# Fitting two helices to the surface of CshA

How does a helix grip a surface where greasy side chains, charges and exposed backbone lie side by side? Nonpolar groups favor burial, while polar groups need new partners when they lose their water. This site on CshA, a DEAD-box ATP-dependent RNA helicase from Actinomycetota, poses both demands.

Target sequence: MSFKDLGVNAVLTKVLHTSGIEKPFPIQKATLPDAIAGKDILGRGQTGSGKTLAFGLALMTRLAGRTAASMRPLALVLSPTRELAMQISDVIAPLSRSVNLNSQVVAGGLSYSKQIQALKRGVPIVVATPGRLIDLIQKKHIKLDDIEITVLDEADQMADMGFLPDVKRILD

Starting minibinder, 82 residues: MSLEEIISELKKLRKEVEELLKEEPNEENAEKVQYAMTKLVTYYAEFAEMKDELSEEDIEKYKEAQKKLAEKVNEYAEKYEQ

A model of the two together, with the target as the first chain:
Amino acid sequence: MSFKDLGVNAVLTKVLHTSGIEKPFPIQKATLPDAIAGKDILGRGQTGSGKTLAFGLALMTRLAGRTAASMRPLALVLSPTRELAMQISDVIAPLSRSVNLNSQVVAGGLSYSKQIQALKRGVPIVVATPGRLIDLIQKKHIKLDDIEITVLDEADQMADMGFLPDVKRILD
Amino acid sequence: MSLEEIISELKKLRKEVEELLKEEPNEENAEKVQYAMTKLVTYYAEFAEMKDELSEEDIEKYKEAQKKLAEKVNEYAEKYEQ
Repeated sequence: MSFKDLGVNAVLTKVLHTSGIEKPFPIQKATLPDAIAGKDILGRGQTGSGKTLAFGLALMTRLAGRTAASMRPLALVLSPTRELAMQISDVIAPLSRSVNLNSQVVAGGLSYSKQIQALKRGVPIVVATPGRLIDLIQKKHIKLDDIEITVLDEADQMADMGFLPDVKRILD
Repeated sequence: MSLEEIISELKKLRKEVEELLKEEPNEENAEKVQYAMTKLVTYYAEFAEMKDELSEEDIEKYKEAQKKLAEKVNEYAEKYEQ
């Protein structure tokens, strides 16, 4: 069963093919059809680059050809730490550019002004930690009104770190 | 990343997957191979952005490293499926 058969966007299947990739791994087969169809994408208890590639491909497939208004992203990926958000971004950012989408990391410990400037220009995909995201929402540098897709990566870890109230506020 | 750094990483990952192929497939090692698979895709995206500025020799060096890693990743995926 190919990535095309799982519903992945044609530009992305060409990227995968040209990269030399012939077949998906089980996690991608298990994840992609539901994620592309618009079902809830949950990162519960699972780690690894295979899962990140899967939800990255799903996000890009669903958002291909879209643009985001200033400060109003279309997709949100929540991750418990800056380090995990950066790891996700290392996958998401180059893939998003291949389909003419941009992404931005929103996390504590990174430049406030650069994040605000990027959001102001309009960024379809935001990869965020809960604390910094809430701060930017409260300061009106980002609005979630246009969010169509939410991914909770490492949801169990976010719960263990006490982020559940923050996550509930964001998803409200 | 520079092209030389990307090629070096692709070669390093190829050797790692070659070692993993000597073992019976398991979930832990499949995760490591999926990391290599992900890097194949993301490094290709980076390469594609710089391609117009590269010599034909550099493009060929990249393609050789990419092909060798992809063959091992695909070989692992086939074994793991079984």

The binder's second helix crosses the target's Phe25, Ile21 and Pro94, and its third follows the stretch from Thr18 to Lys29. All structures and binding changes here come from computation, not measurement.

Each round makes two edits to the parent, the best design so far, so neither edit is tested alone. Edits are always in the binder, and residues with three-letter names are the target's unless marked as the binder's.

## The loop at Gly20

Binder Leu40 rests on Ile21, and binder Glu78 forms a salt bridge with Lys23. Is L40M with E78K an upgrade? No, it is a predicted downgrade. The methionine shifts to Gly20, and the lysine finds no steady partner. Leaving a greasy neighbor and placing a positive charge near Lys23 could both be costly.

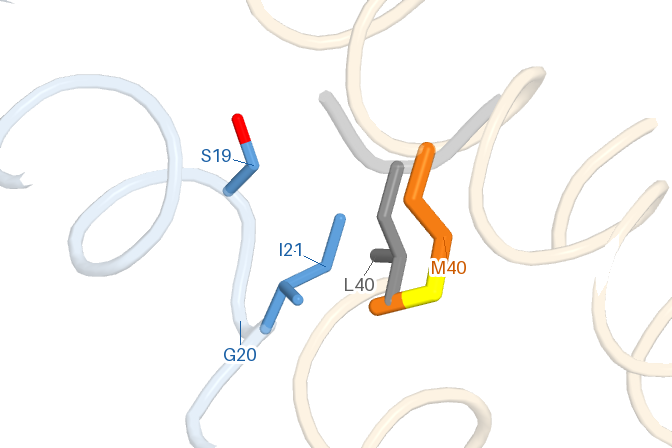
L40M near Ser19, Gly20 and Ile21, with the old side chain gray, the new one orange and target residues blue, as in all close-ups. Here and below, any dashes link polar atoms that lie close in one sampled model; the text counts only contacts that most of the models share.

Binder Glu49 pairs with Arg97, and binder Ala70 lies against Gly20. Should we worry about E49M with A70N? Yes, binding is predicted to worsen sharply. The salt bridge disappears. The asparagine hydrogen-bonds to Gly20's backbone, but binder Asn74 loses its bonds to that backbone and Glu22's. A larger residue at 70 may displace its neighbor from the loop.

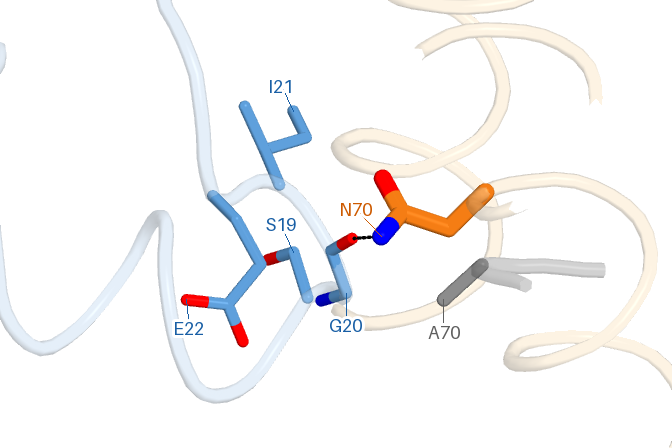
A70N beside Ser19, Gly20, Ile21 and Glu22.

## From Val15 to Arg97

Binder Val41 touches Leu95, while binder Val73 only grazes Phe25. Would V41F with V73T hold the target more firmly? No, about as firmly as before in the model. The ring adds Val15 and Pro94, and the threonine stays marginal. Binder Met37 loses Phe3, Gln28 and Leu53, which may cancel the gain.

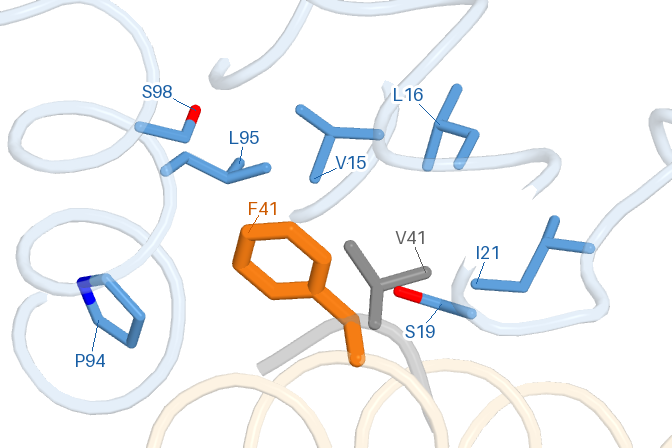
V41F among Val15, Leu16, Ile21, Pro94 and Leu95.

Binder Tyr44 covers Thr18 and Ser19, and binder Glu49 still pairs with Arg97. How do Y44W and E49A affect affinity? They have no discernible predicted effect. Tryptophan keeps the old contacts and adds Val15, while alanine gives up the salt bridge. Unless the ring compensates, that bridge seems dispensable, which points toward A70N as the trouble earlier.

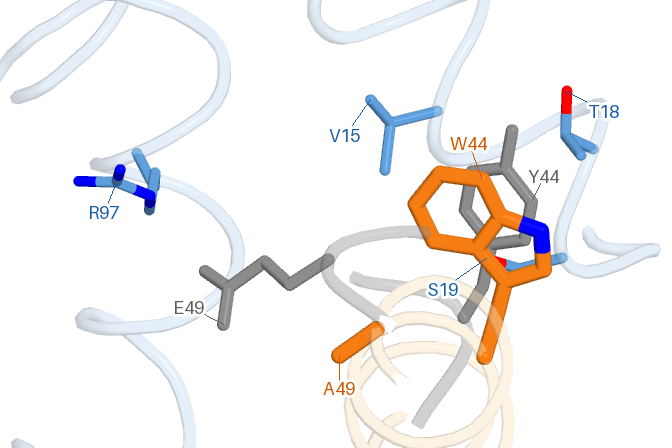
Y44W and E49A with Val15, Thr18, Ser19 and Arg97.

## Around Phe25

Binder Met37 nestles among Phe3, Ile21, Phe25, Gln28 and Leu53, and binder Ala70 meets Gly20. Is M37Y with A70H an upgrade? No, it is a steep predicted downgrade. The model cannot place the binder reliably, so there are no contacts to interpret. Rigid rings may simply be too bulky for one or both sites.

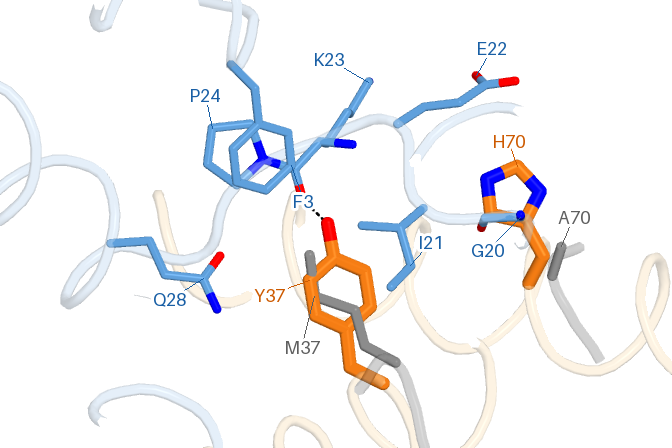
M37Y and A70H with Phe3, Gln28 and the stretch from Gly20 to Pro24.

Binder Gln66 hydrogen-bonds to Thr18's backbone and touches Ser19, while binder Ala77 meets Lys23 and Phe25. Might Q66T with A77W hurt? Yes, predicted binding worsens. The shorter threonine loses the hydrogen bond. Tryptophan spreads from Lys23 to Pro26 and bonds to Pro24's backbone, but binder Asn74 loses its bond to Glu22 and binder Tyr76 leaves Phe25. The ring may gain at its neighbors' expense.

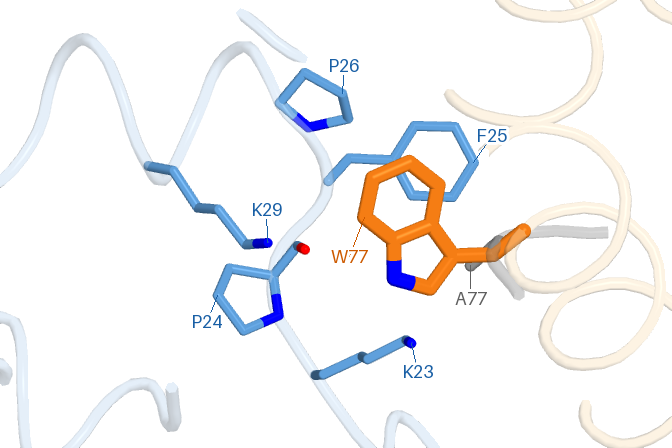
A77W beside Lys23, Pro24, Phe25, Pro26 and Lys29.

Binder Gln34 lies against Phe25 and Gly50, and binder Glu81 forms a salt bridge with Lys29. Would Q34M with E81N give a firmer hold? Yes, firmer in the prediction, and this design becomes the parent. Methionine adds Ile27 and Ser49, plausibly suiting this partly greasy patch better than an amide. Asparagine touches Pro26 and hydrogen-bonds to both Lys29 and Pro24's backbone. Either edit could supply the gain.

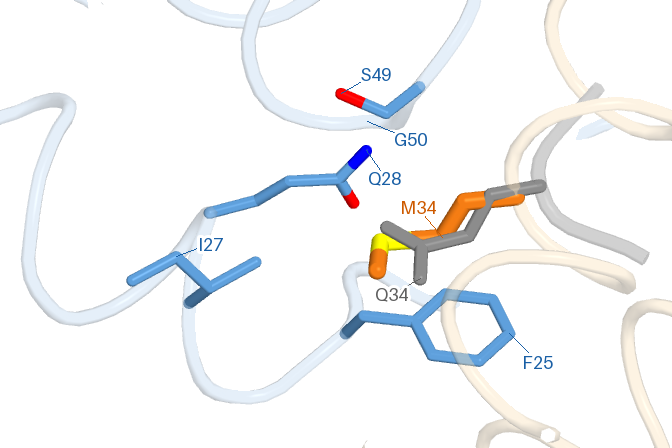
Q34M among Phe25, Ile27, Gln28, Ser49 and Gly50.

## The backbone from Thr18 to Pro26

Binder Tyr44 rests on Thr18 and Ser19, and binder Asn74 now bonds to the backbone of Gly20, Glu22 and Lys23. What do Y44N and N74Y do to affinity? Predicted affinity decreases. The new asparagine hydrogen-bonds to Thr18 and Ser19 but offers less surface. The new tyrosine keeps the Glu22 and Lys23 bonds and loses Gly20, as does binder Ala70. A compact amide, able to both donate and accept hydrogen bonds, probably fits this loop better.

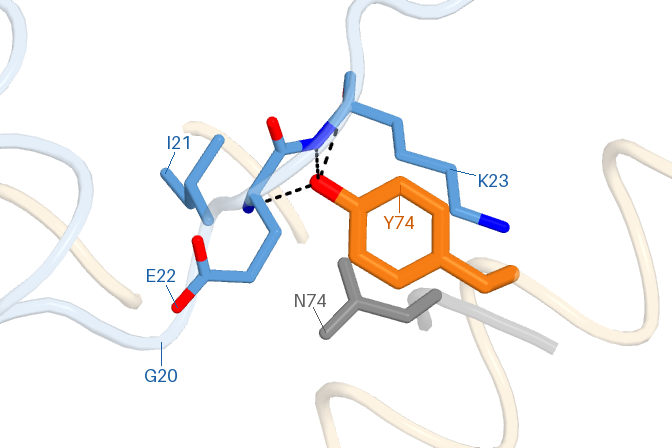
N74Y beside Gly20, Ile21, Glu22 and Lys23.

Binder Ala45 touches Pro94, and binder Tyr80 touches Pro26. Is A45S with Y80F an upgrade? No, the model makes it more of a sidegrade. Both contacts survive, and serine adds a hydrogen bond to Arg97, perhaps worth little in competition with water. The tyrosine's hydroxyl appears unnecessary.

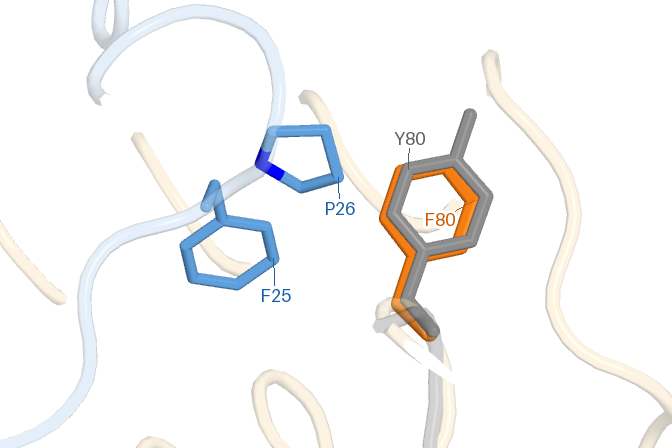
Y80F next to Phe25 and Pro26.

Binder Ala30 and Ala77 both meet Phe25, and the latter also touches Lys23. Is A30M with A77E cause for concern? No, predicted binding is left about the same. The longer side chains keep the same partners, and glutamate forms no salt bridge with Lys23. Small gains and losses elsewhere may balance.

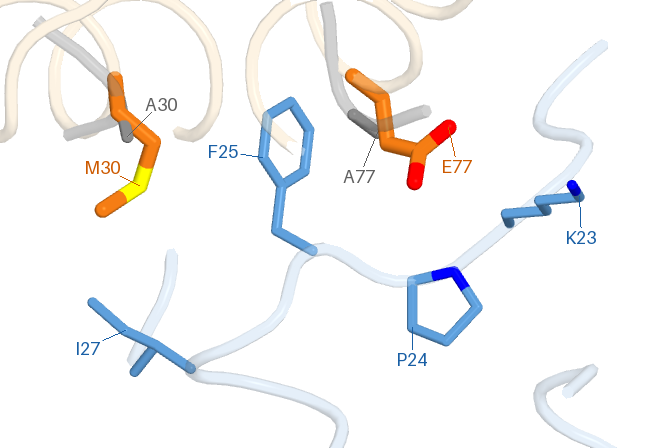
A77E and A30M with Lys23, Pro24, Phe25 and Ile27.

Binder Leu40 leans on Ile21, while binder Gln66 touches Ser19 and bonds to Thr18's backbone. Would L40Y with Q66R tighten the hold? No, the predicted hold is far weaker, and no trustworthy binding arrangement emerges. Both replacements are larger and might crowd this turn, though there are no contacts to confirm it.

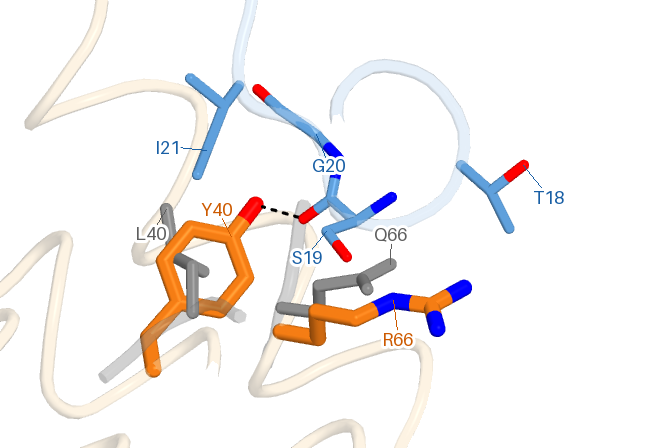
L40Y and Q66R beside Thr18, Ser19, Gly20 and Ile21.

## The two ends of the site

Binder Ala45 meets Pro94, and binder Asn81 touches Pro26 while bonding to Pro24 and Lys29. How does affinity respond to A45G with N81W? It is expected to decrease. Glycine scarcely reaches the target and tends to destabilize helices. Tryptophan spreads onto Met1, Lys23 and Phe25 but drops the Lys29 hydrogen bond, and binder Asn74 lets go of Lys23. The added surface apparently cannot repay these losses.

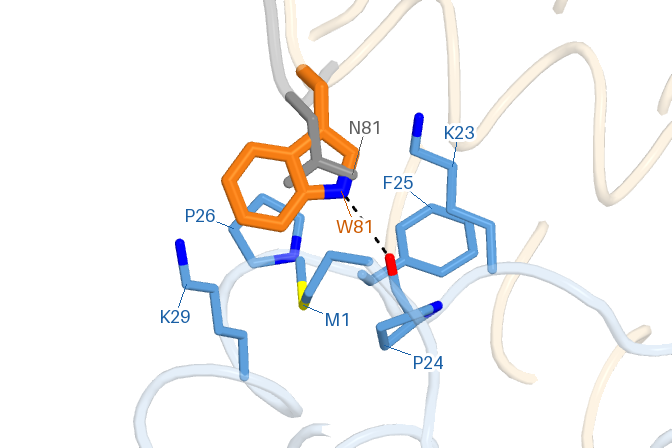
N81W among Met1, Lys23, Pro24, Phe25, Pro26 and Lys29.

## Around Ile21 and Leu53

Binder Leu40 touches Ile21, and in this parent binder Val41 lies loosely near Leu16, Ser19, Ile21 and Leu95. Is L40V with V41K an upgrade? No, it is a large predicted downgrade. Valine keeps Ile21 and adds Ser19. Lysine lies along Leu95 and bonds to Val91's backbone, probably poor compensation for bringing a charge into such oily surroundings.

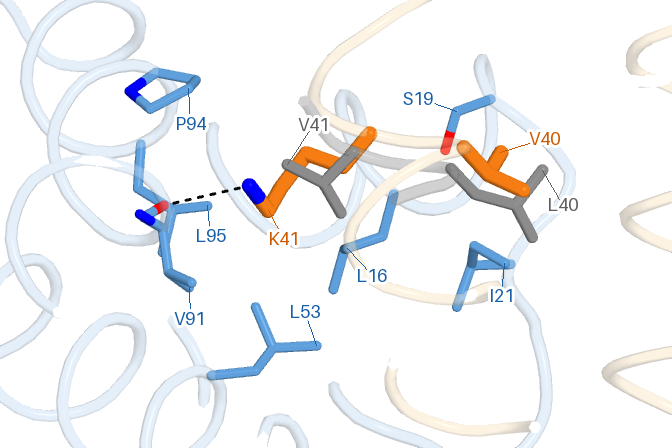
V41K and L40V among Leu16, Ser19, Ile21, Leu53, Val91, Pro94 and Leu95.

Binder Met34 spans Phe25, Ile27, Ser49 and Gly50, and binder Asn74 bonds to the backbone of Gly20, Glu22 and Lys23. Should M34N with N74R worry us? Yes, predicted binding worsens greatly. The shorter asparagine loses Ile27 and Ser49, arginine makes no lasting contact, and binder Asn81 loses its hydrogen bonds. Both helices seem to lose anchors at once.

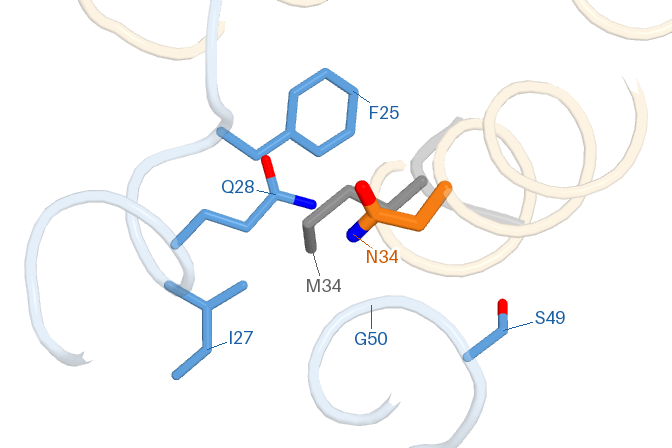
M34N among Phe25, Ile27, Gln28, Ser49 and Gly50.

Binder Leu40 sits against Ile21, and binder Tyr44 against Thr18 and Ser19. Would L40Q with Y44V hold more firmly? No, less firmly in the model. Glutamine keeps Ile21 and bonds to Ser19's backbone, while valine adds Val15. However, binder Gln66 and Asn74 lose their bonds to Thr18 and Lys23, respectively. Removing the ring or adding polarity beside Ile21 may unsettle the fit.

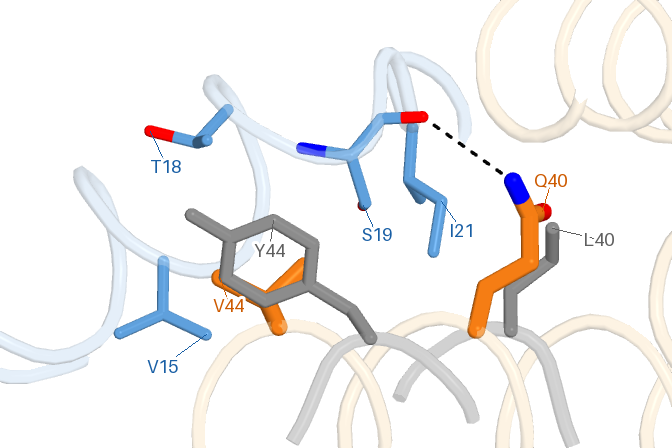
Y44V and L40Q with Val15, Thr18, Ser19 and Ile21.

Binder Met37 touches Ile21, Phe25 and Leu53, while binder Val73 just brushes Phe25. What is the effect of M37F with V73W? Predicted affinity falls steeply. Phenylalanine trades Phe25 for Leu16, and tryptophan meets Ile21, Lys23 and Phe25. Binder Met34 loses Ile27, and binder Asn74 no longer lies snugly against Glu22 and Lys23, suggesting that the rings crowd the interface.

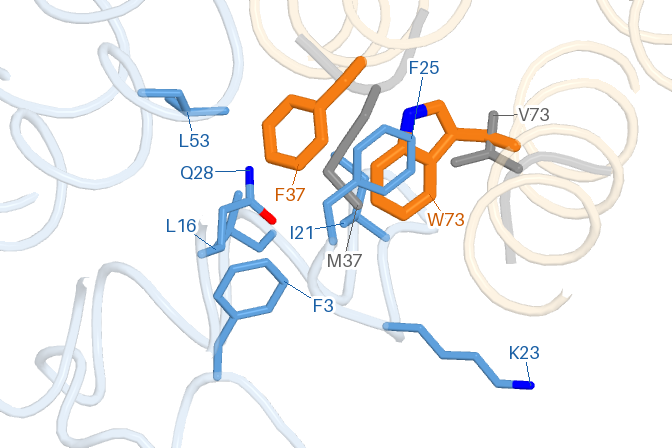
M37F and V73W among Phe3, Leu16, Ile21, Lys23, Phe25, Gln28 and Leu53.

Binder Met37 again starts against Ile21, Phe25 and Leu53, and binder Ala45 against Pro94. Is M37Q with A45F an upgrade? Yes, it is a predicted upgrade and becomes the parent. Glutamine keeps methionine's contacts and hydrogen-bonds to Gln28 and Lys23's backbone, so a similarly slender side chain now satisfies polar groups too. Phenylalanine reaches Val15, Pro94, Leu95 and Ser98, probably covering greasy surface that alanine left open. The credit cannot be divided between them.

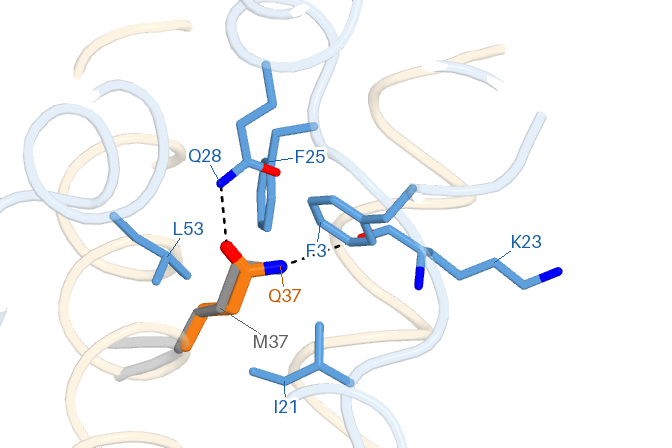
M37Q among Phe3, Ile21, Lys23, Phe25, Gln28 and Leu53.

Binder Leu40 still touches Ile21, while binder Glu78 now hardly reaches Lys23. Could L40V with E78D damage binding? No, the prediction barely moves, and the parent stays. Valine touches Ser19 and Ile21, and aspartate forms a salt bridge with Lys23, though binder Gln66 loses its bond to Thr18. Valine seems tolerable here, making V41K the likelier cause of the earlier drop.

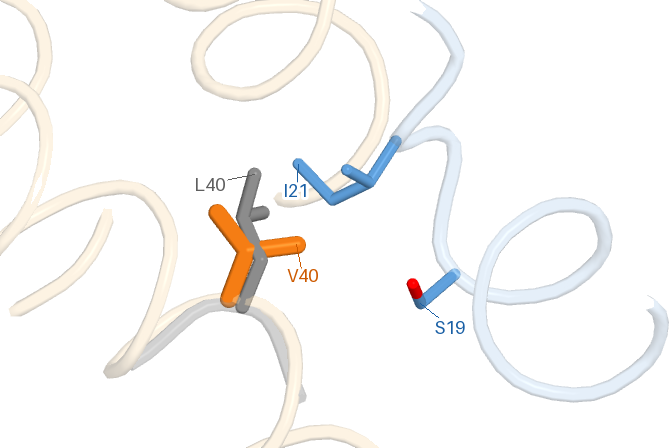
L40V beside Ser19 and Ile21.

## What this target wants

The best design carries Q34M, M37Q, A45F and E81N. It is predicted to bind far better than the start, with a confidently modelled interface.

Final sequence: MSLEEIISELKKLRKEVEELLKEEPNEENAEKVMYAQTKLVTYYFEFAEMKDELSEEDIEKYKEAQKKLAEKVNEYAEKYNQ

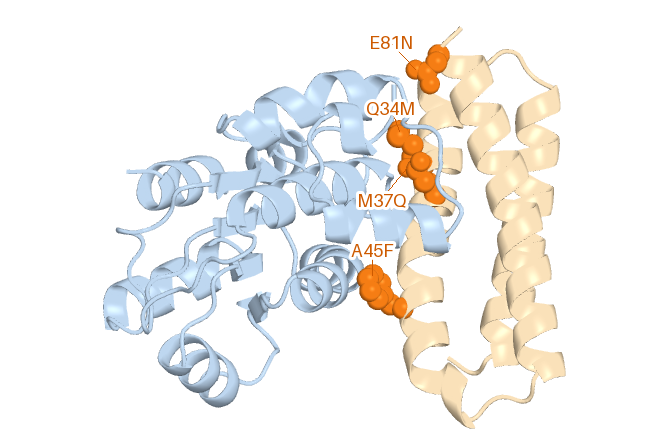
The final complex, with the target pale blue, the binder pale orange and side chains that differ from the start as orange spheres.

On the binder's second helix, the predictions favor methionine at 34 over Phe25 and Ile27, slender glutamine at 37 bonding to Gln28 and Lys23's backbone, and phenylalanine at 45 against Val15, Pro94 and Leu95. They also favor leucine or valine at 40, a nonpolar residue at 41 and an aromatic ring at 44.

On the third helix, they favor amides that bond to the target's exposed backbone: glutamine at 66 and asparagine at 74 and 81. Position 70 appears best kept small against Gly20, and either tyrosine or phenylalanine serves at 80.

Since edits came in pairs, the warnings are inferences too. The predictions disfavor rings at 37, extra bulk at 70, positive charge at 41 or 74, and tryptophan at 73, 77 or 81. Salt bridges at the rim seem to matter less than greasy contacts that leave the backbone hydrogen bonds intact.